A nanobody against an acidic site on a DUF2267 protein

Carboxylates are costly to strip of water, and the site on this DUF2267 domain-containing protein from Terriglobia mixes them with aromatic and aliphatic side chains. A binder has to accommodate both kinds of chemistry on a mostly helical surface. All structures and outcomes here are computed predictions, and real binding may differ.

The target: MLLLSMNWNDAAEDLLQGILSRTPRPVREETENSLRRIAEAAAEEEGLQRVGVNMVVAAWVKNTPEAVREDLPRQMEQMGLDPEDFDYLLDG

The starting nanobody: QVQLVESGGSLVQPGGSLRLSCAASGRTLGIIIMGWFRQAPGKEREFVAAIRWSGGSTNYADSAKGRFTLSRDNTKNTVYLQMNSLKPDDTAVYYCAALMDVGDADDEDAYDYWGQGTQVTVSS

Predicted structure:
Amino acid sequence: MLLLSMNWNDAAEDLLQGILSRTPRPVREETENSLRRIAEAAAEEEGLQRVGVNMVVAAWVKNTPEAVREDLPRQMEQMGLDPEDFDYLLDG
Amino acid sequence: QVQLVESGGSLVQPGGSLRLSCAASGRTLGIIIMGWFRQAPGKEREFVAAIRWSGGSTNYADSAKGRFTLSRDNTKNTVYLQMNSLKPDDTAVYYCAALMDVGDADDEDAYDYWGQGTQVTVSS
């Protein structure tokens, strides 16, 4: 079995690190592993060669419990993102 | 994979109007911005206008402001470029493009998918 890894856009990596900096230390490593796995799978499914910011946001939404998802737009703004760009993920 | 098909390009007299269409199909749920660019013979491709998919806000090149209007049909995955007061300088192949990630609306390198183009000719 071959181990597959994907390149990441710098902006995508920066976003991931920003999310992790706000993640409690005891679950930070597990959260990083989960977000990386989900984002890479999404990019691979789309046939992409690199992980972009959109795939990290998709992973972030999927990894966020439904009970607290309504706070995500505010968190996106704090990280320099425009939540309207990701309405397709949030309104569903 | 997103496919874009432009239509509506034709020959028109100066001062006339024309409406271009761009129909998107495939995995369109991830589109963030739809943009229009144009390329005149012997010139570099240049930004014309862009519309955000979700919120509908628009951005126009200076050459398009006041004459061109970009809109979206929420039900058809289609954007329209209404071009009024056309001038010979507007003669070009017009391309529709889709931006799938965070990026500047006027940066052609940020756009992931492109249509084949539709010819607009403004001549007496």
């Amino acid at each position: 079995m071959l181990l597959l890894s994907m390149n990441w856009n710098d902006a995508a990596e920066d976003l991931l690190q920003g999310i992790l900096s706000r993640t409690p230390r005891p679950v930070r490593e597990e959260t990083e592993n989960s977000l990386r796995r989900i984002a890479e799978a999404a990019a691979e499914e789309e046939g992409l060669q690199r992980v972009g910011v959109n795939m990290v946001v998709a992973a972030w939404v999927k990894n966020t419990p439904e009970a607290v998802r309504e706070d995500l737009p505010r968190q996106m703004e704090q990280m320099g993102l425009d939540p309207e760009d990701f309405d397709y993920l949030l309104d569903g | 994979q997103v496919q874009l098909v432009e239509s509506g390009g034709s020959l028109v007299q100066p001062g006339g109007s024309l409406r271009l269409s761009c129909a998107a199909s495939g995995r369109t749920l991830g589109i963030i911005i739809m943009g229009w660019f144009r390329q005149a013979p012997g010139k570099e491709r240049e930004f014309v206008a862009a519309i955000r998919w979700s919120g509908g806000s628009t951005n126009y090149a200076d050459s398009a402001k006041g004459r061109f209007t970009l809109s979206r049909d929420n039900t058809k995955n289609t954007v329209y470029l209404q071009m009024n007061s056309l001038k010979p300088d507007d003669t070009a192949v017009y391309y529709c493009a889709a931006l799938m990630d965070v990026g500047d609306a006027d940066d052609e390198d940020a756009y992931d998918y492109w249509g084949q183009g539709t010819q607009v000719t403004v001549s007496s």

Numbering is sequential along each chain, with no antibody scheme. Swaps are always in the nanobody, and each mutant is compared with the reference, the best design so far.

We begin with R52Y and D101E. In CDR2, R52 forms a salt bridge with target D85. In CDR3, D101 rests against target G52, V53 and N54, hydrogen bonding to the backbone of the latter two. The pair is expected to weaken the complex. The model finds no reliable pose, so either the lost charge or the longer acid could be responsible.

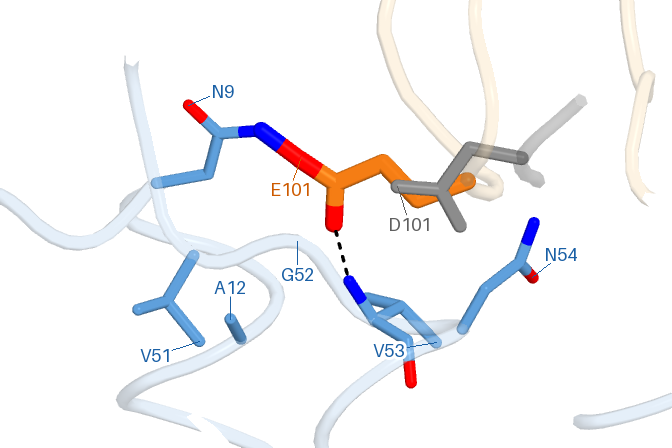
D101E near target G52, V53 and N54, with the old side chain gray, the new one orange and the target blue. Here and below, any dashes link polar atoms that lie close in one sampled model; the text goes by what most predictions agree on, which may be fewer bonds.

R52D and D101H alter the same salt bridge and backbone contacts. They may render the binder less potent in the model. Placement is again uncertain. Aspartate could repel target D85, and histidine is a poor mimic of a carboxylate.

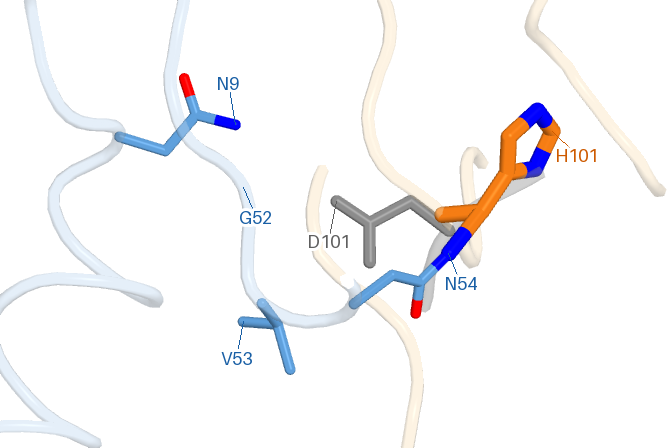
D101H near target N9, G52, V53 and N54.

Next, I32Y replaces a CDR1 residue lying against target D85, while D101Q changes the backbone-binding acid. Together they weaken the predicted interaction. No pose is convincing, and suspicion falls on position 101, common to all three mutants.

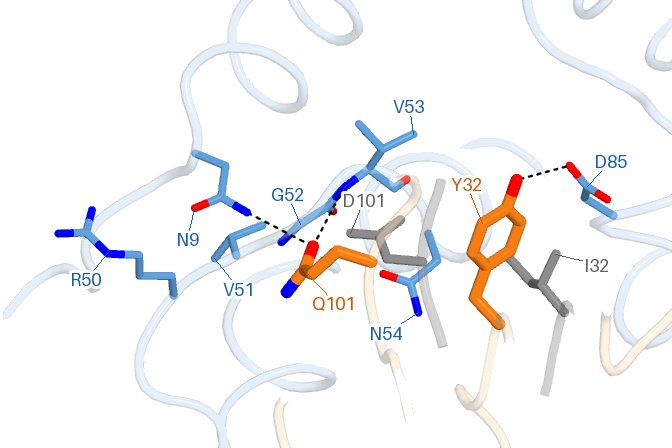
D101Q and I32Y with target G52, V53, N54 and D85.

L29E changes a CDR1 residue that only grazes target Y88, and W53R a CDR2 residue with no steady contact. With both, the complex is predicted to form far more readily, and this becomes the reference. E29 packs against Y88, while R53 lies along D85 and Y88 and forms a salt bridge with D87. Binder S54 gains hydrogen bonds to target D82 and D85, and I32 reaches F86. Arginine plausibly suits this acidic stretch, though the swaps share the credit.

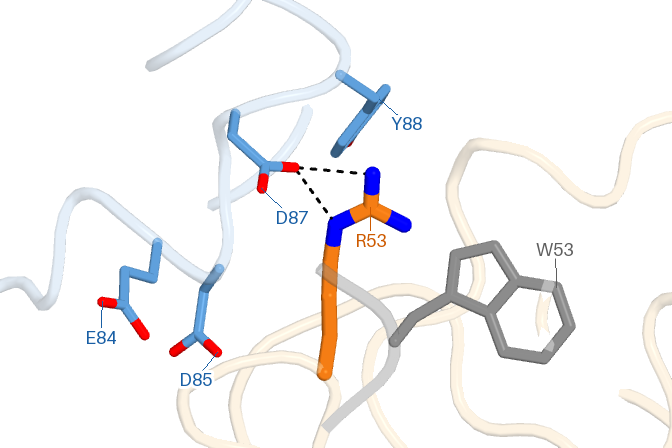
W53R beside target E84, D85, D87 and Y88.

E29M and R53E then replace the residue on target Y88 and the partner of D87. After these swaps, the binder is expected to hold more loosely. M29 still meets Y88, but E53 has no stable contact, and S54 loses its bond to target D82. Charge repulsion is a likely cause.

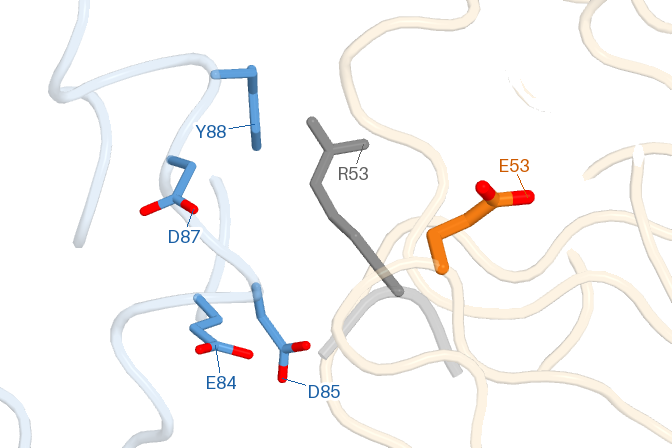
R53E beside target E84, D85, D87 and Y88.

R53L and D101Y replace the arginine bridging to target D87 and the aspartate at V53 and N54. The complex is expected to weaken greatly. There is no trustworthy pose, perhaps because two separate polar anchors go at once.

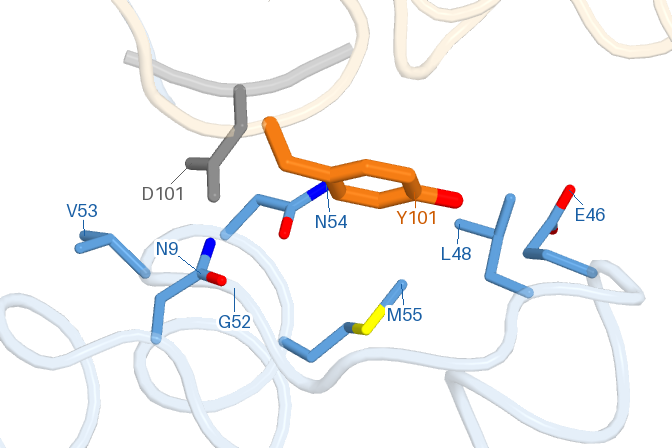
D101Y near target G52, V53 and N54, with the mutant laid onto the earlier pose.

E29S, R53W and V102F alter contacts with target Y88, with the D85 to Y88 stretch, and with V53 and F86, respectively. They may render the binder far less potent, as modelled. The pose is unresolved. Tryptophan cannot make the salt bridge, and phenylalanine may crowd the valine's place.

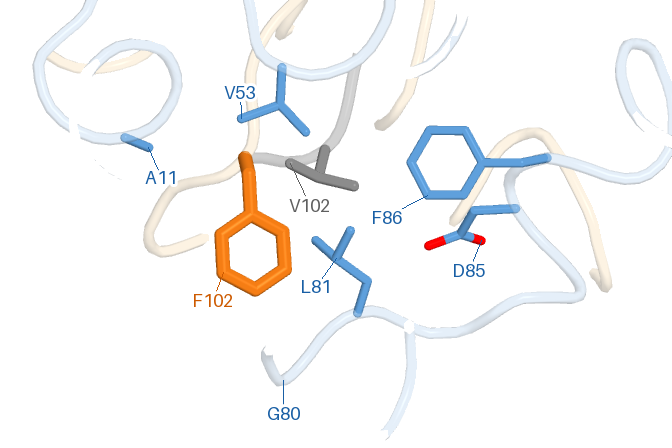
V102F among target V53, L81, D85 and F86.

R52K and R53L change the arginines paired with target D85 and D87. The predicted interaction weakens. K52 bridges to both D82 and D85, but L53 finds no lasting partner, and V102 leaves target F86. Since lysine preserves the charge pairing, position 53 is the likelier culprit.

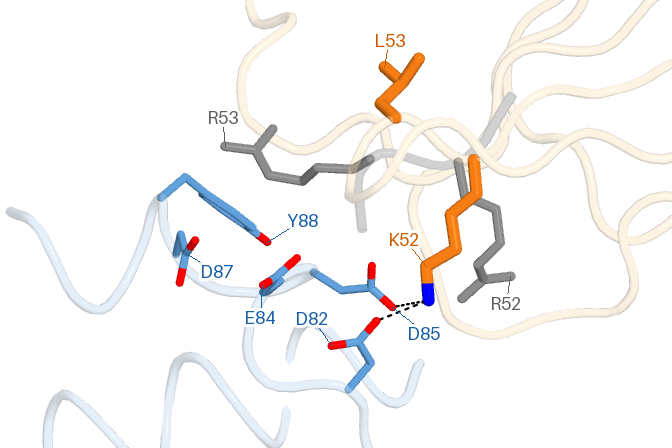
R52K and R53L facing target D82, D85, D87 and Y88.

G30M replaces a glycine that just brushes target Y88, and G55S one whose backbone hydrogen bonds to E84. The modelled complex forms more readily, making this the reference. M30 packs against target E46 and Y88. S55 has no steady contact, I32 leaves F86, and R53 gives up its packing but keeps its salt bridge. The methionine's added surface may outweigh those losses.

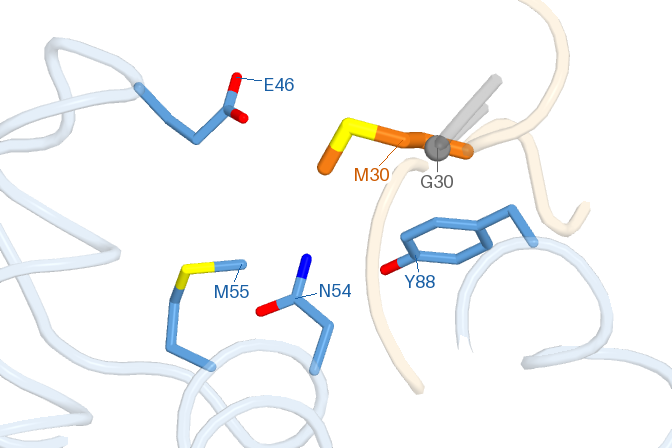
G30M with target E46, N54, M55 and Y88.

M30K, D101S and V102I change the residues on target E46 and Y88, on the G52 to N54 segment, and on V53. The binder likely holds far more loosely, by prediction. No dependable pose emerges. Serine may be too short for the backbone bonds, but the three effects cannot be separated.

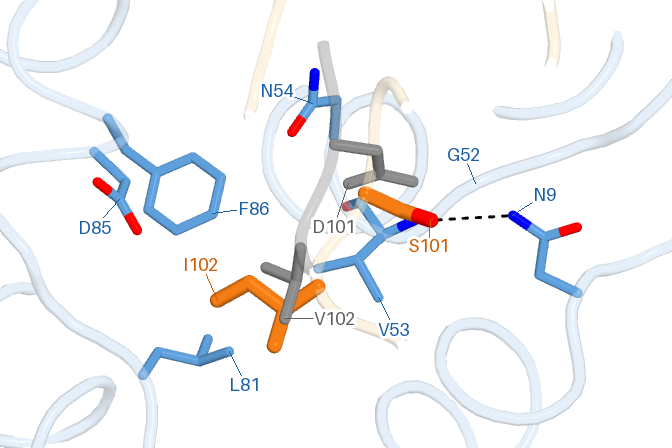
D101S and V102I near target G52, V53, N54 and F86.

I32Y, at the contact with target D85, now comes with D101A, at the backbone of V53 and N54. A much weaker complex is expected. The model cannot place the binder reliably, and alanine has no side-chain acceptor to offer that backbone.

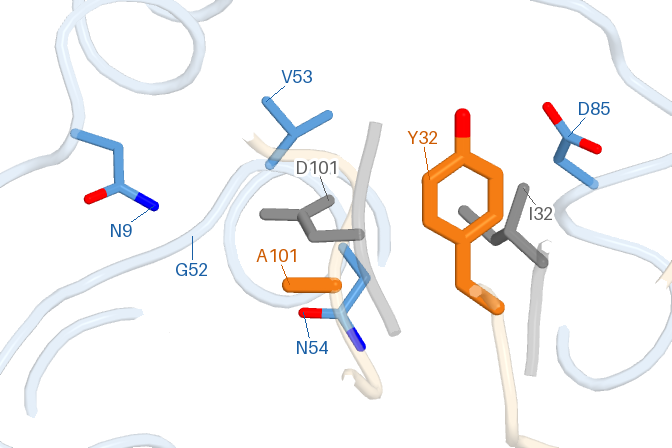
D101A and I32Y with target G52, V53, N54 and D85.

M30N and D101Y alter the packing on target E46 and Y88 and the same backbone bonds. Predicted potency falls sharply. The pose is again in doubt. Asparagine offers less nonpolar surface, and tyrosine probably cannot fit where aspartate did.

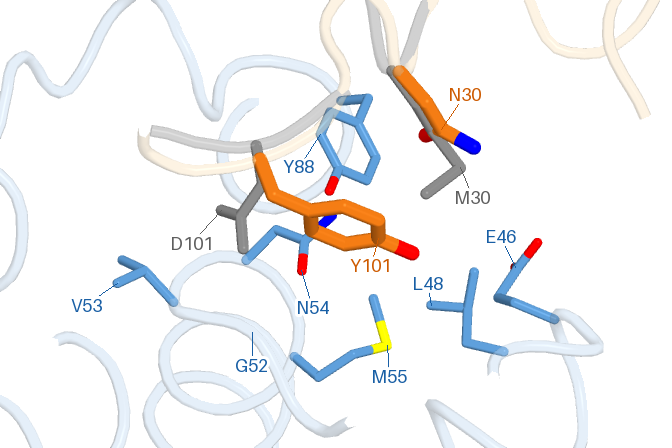
D101Y and M30N near target E46, V53, N54 and Y88, with the mutant laid onto the earlier pose.

I32L changes the residue against target D85, and S54T one that touches E84 and hydrogen bonds to D85. These swaps weaken the modelled interaction. L32 and T54 keep the packing, but the hydrogen bond disappears. That loss may matter, as may the altered branching of either side chain.

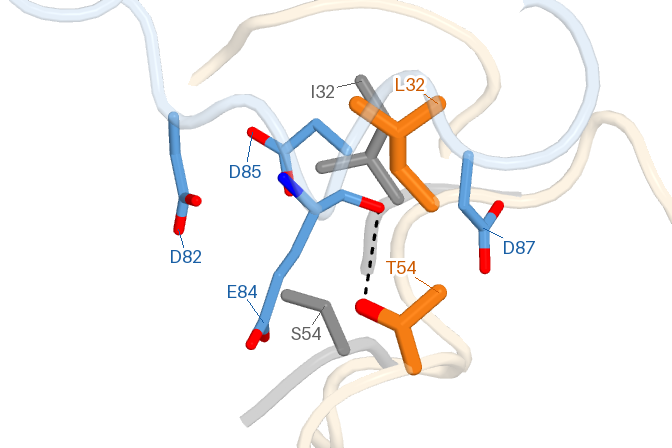
S54T and I32L beside target D82, E84, D85 and D87.

I32F, R53E and D101E replace residues meeting target D85, D87 and the G52 to N54 segment, respectively. The complex is predicted to form far less readily. No clear pose remains. E53 would face another acid, and E101 may overshoot the backbone.

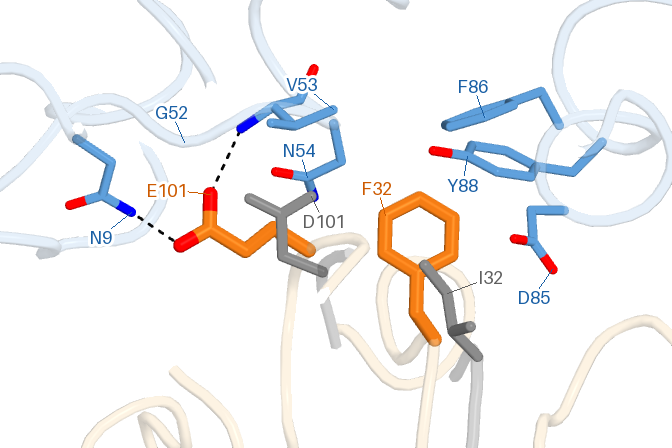
D101E and I32F with target V53, N54, D85 and F86.

E29Y changes the residue on target Y88, and M100T a CDR3 residue whose backbone bonds to N54. Afterwards, the binder is expected to hold more loosely. Both contacts persist, and binder R27 adds packing against target E46, so the contacts do not explain the decline.

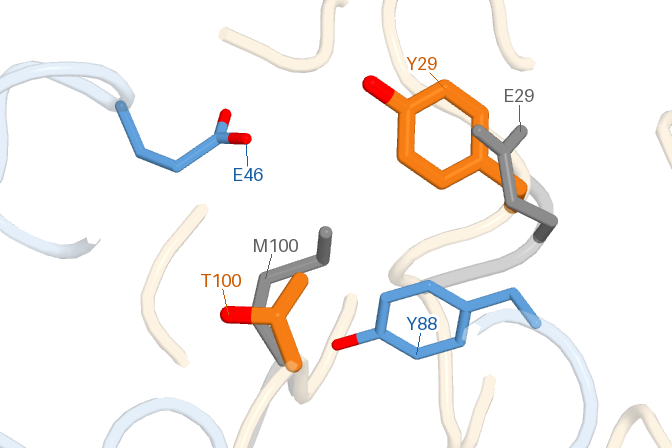
E29Y and M100T with target E46 and Y88.

R27W and R53L replace the arginines paired with target E46 and D87. The complex is expected to be much weaker. Its pose is uncertain. R53L earlier left a pose intact, which suggests that also losing the CDR1 charge, or adding bulk there, compounds the damage.

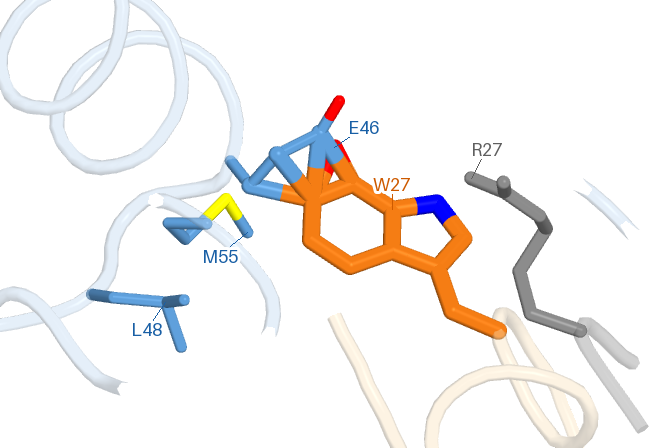
R27W near target E46, L48 and M55.

I32Y, S54A and M100L change the packing on target D85, the serine meeting E84 and D85, and the residue whose backbone bonds to N54. They may render the binder more potent, as computed, and become the reference. Y32 lies on D85, A54 touches E84 without the hydrogen bond, and L100 keeps the backbone bond. The contacts leave the gain unexplained. Still, the serine's bond looks dispensable, so threonine's bulk or L32 better explains that earlier decline. Tyrosine's acceptance here also points to position 101 in the previous I32Y mutants.

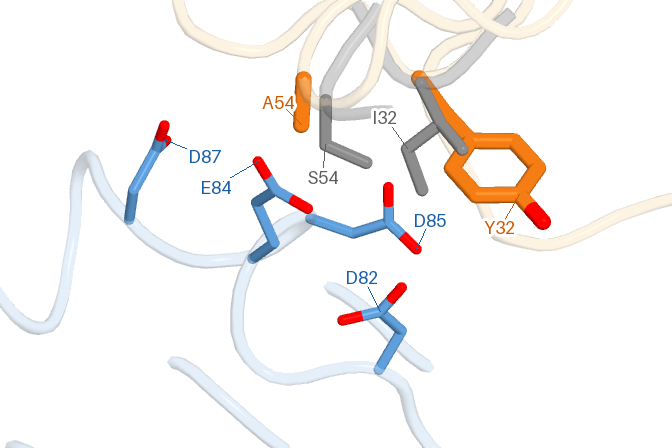
S54A and I32Y beside target D82, E84, D85 and D87.

R27S and R52Y replace the arginine paired with target E46 and the one now bridging to D82 and D85. The predicted interaction weakens greatly. S27 hydrogen bonds to E46 and L100 gains packing there, but Y52 has no steady partner, and R53 loses a hydrogen bond to the backbone of target D85. Neutral contacts apparently cannot replace the salt bridges.

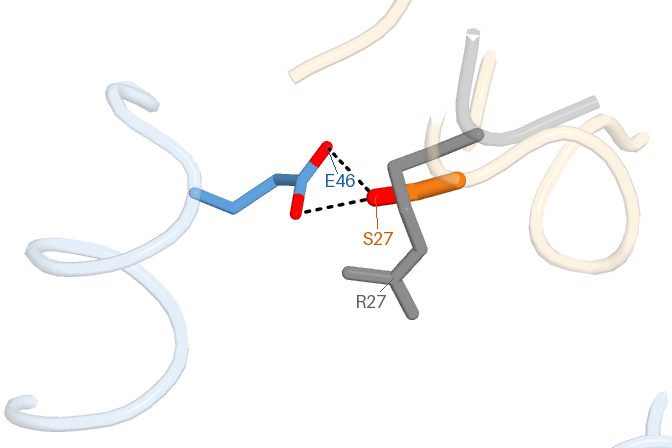
R27S beside target E46.

The best design overall carries L29E, G30M, I32Y, W53R, S54A, G55S and M100L. It has a confidently modelled interface and is predicted to bind far better than the start.

Its sequence: QVQLVESGGSLVQPGGSLRLSCAASGRTEMIYIMGWFRQAPGKEREFVAAIRRASGSTNYADSAKGRFTLSRDNTKNTVYLQMNSLKPDDTAVYYCAALLDVGDADDEDAYDYWGQGTQVTVSS

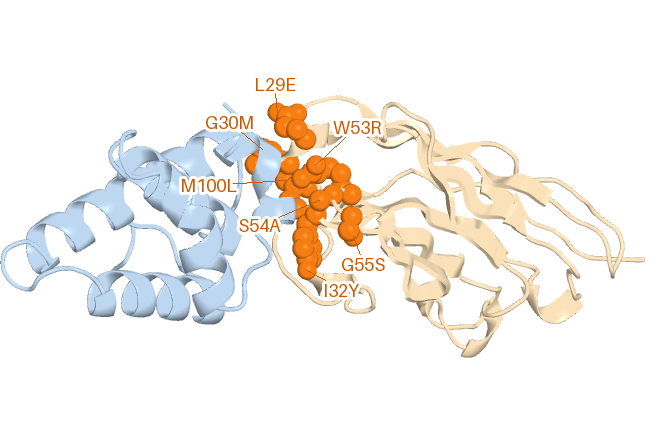
The final complex, with the target pale blue, the binder pale orange and side chains that differ from the start as orange spheres.

The predictions favor positive charge facing the target's acids: binder R27 at E46, R52 at D82 and D85, and R53 at D87. Lysine can also make the bridges from position 52. They favor aspartate at 101, whose short carboxylate seems suited to the backbone of target V53 and N54. Every mutant replacing it lost a reliable pose, even with glutamate, though none changed it alone.

Around these anchors, the preferred packing comes from binder E29 and M30 on target Y88, Y32 on D85, a small A54 on E84, and V102 on V53. Position 100 bonds to target N54 through its backbone, with leucine in the best design. The changes to avoid, on these predictions, are neutral or acidic residues at the three arginine positions, any replacement of D101 and, more tentatively, larger side chains at 54 or 102.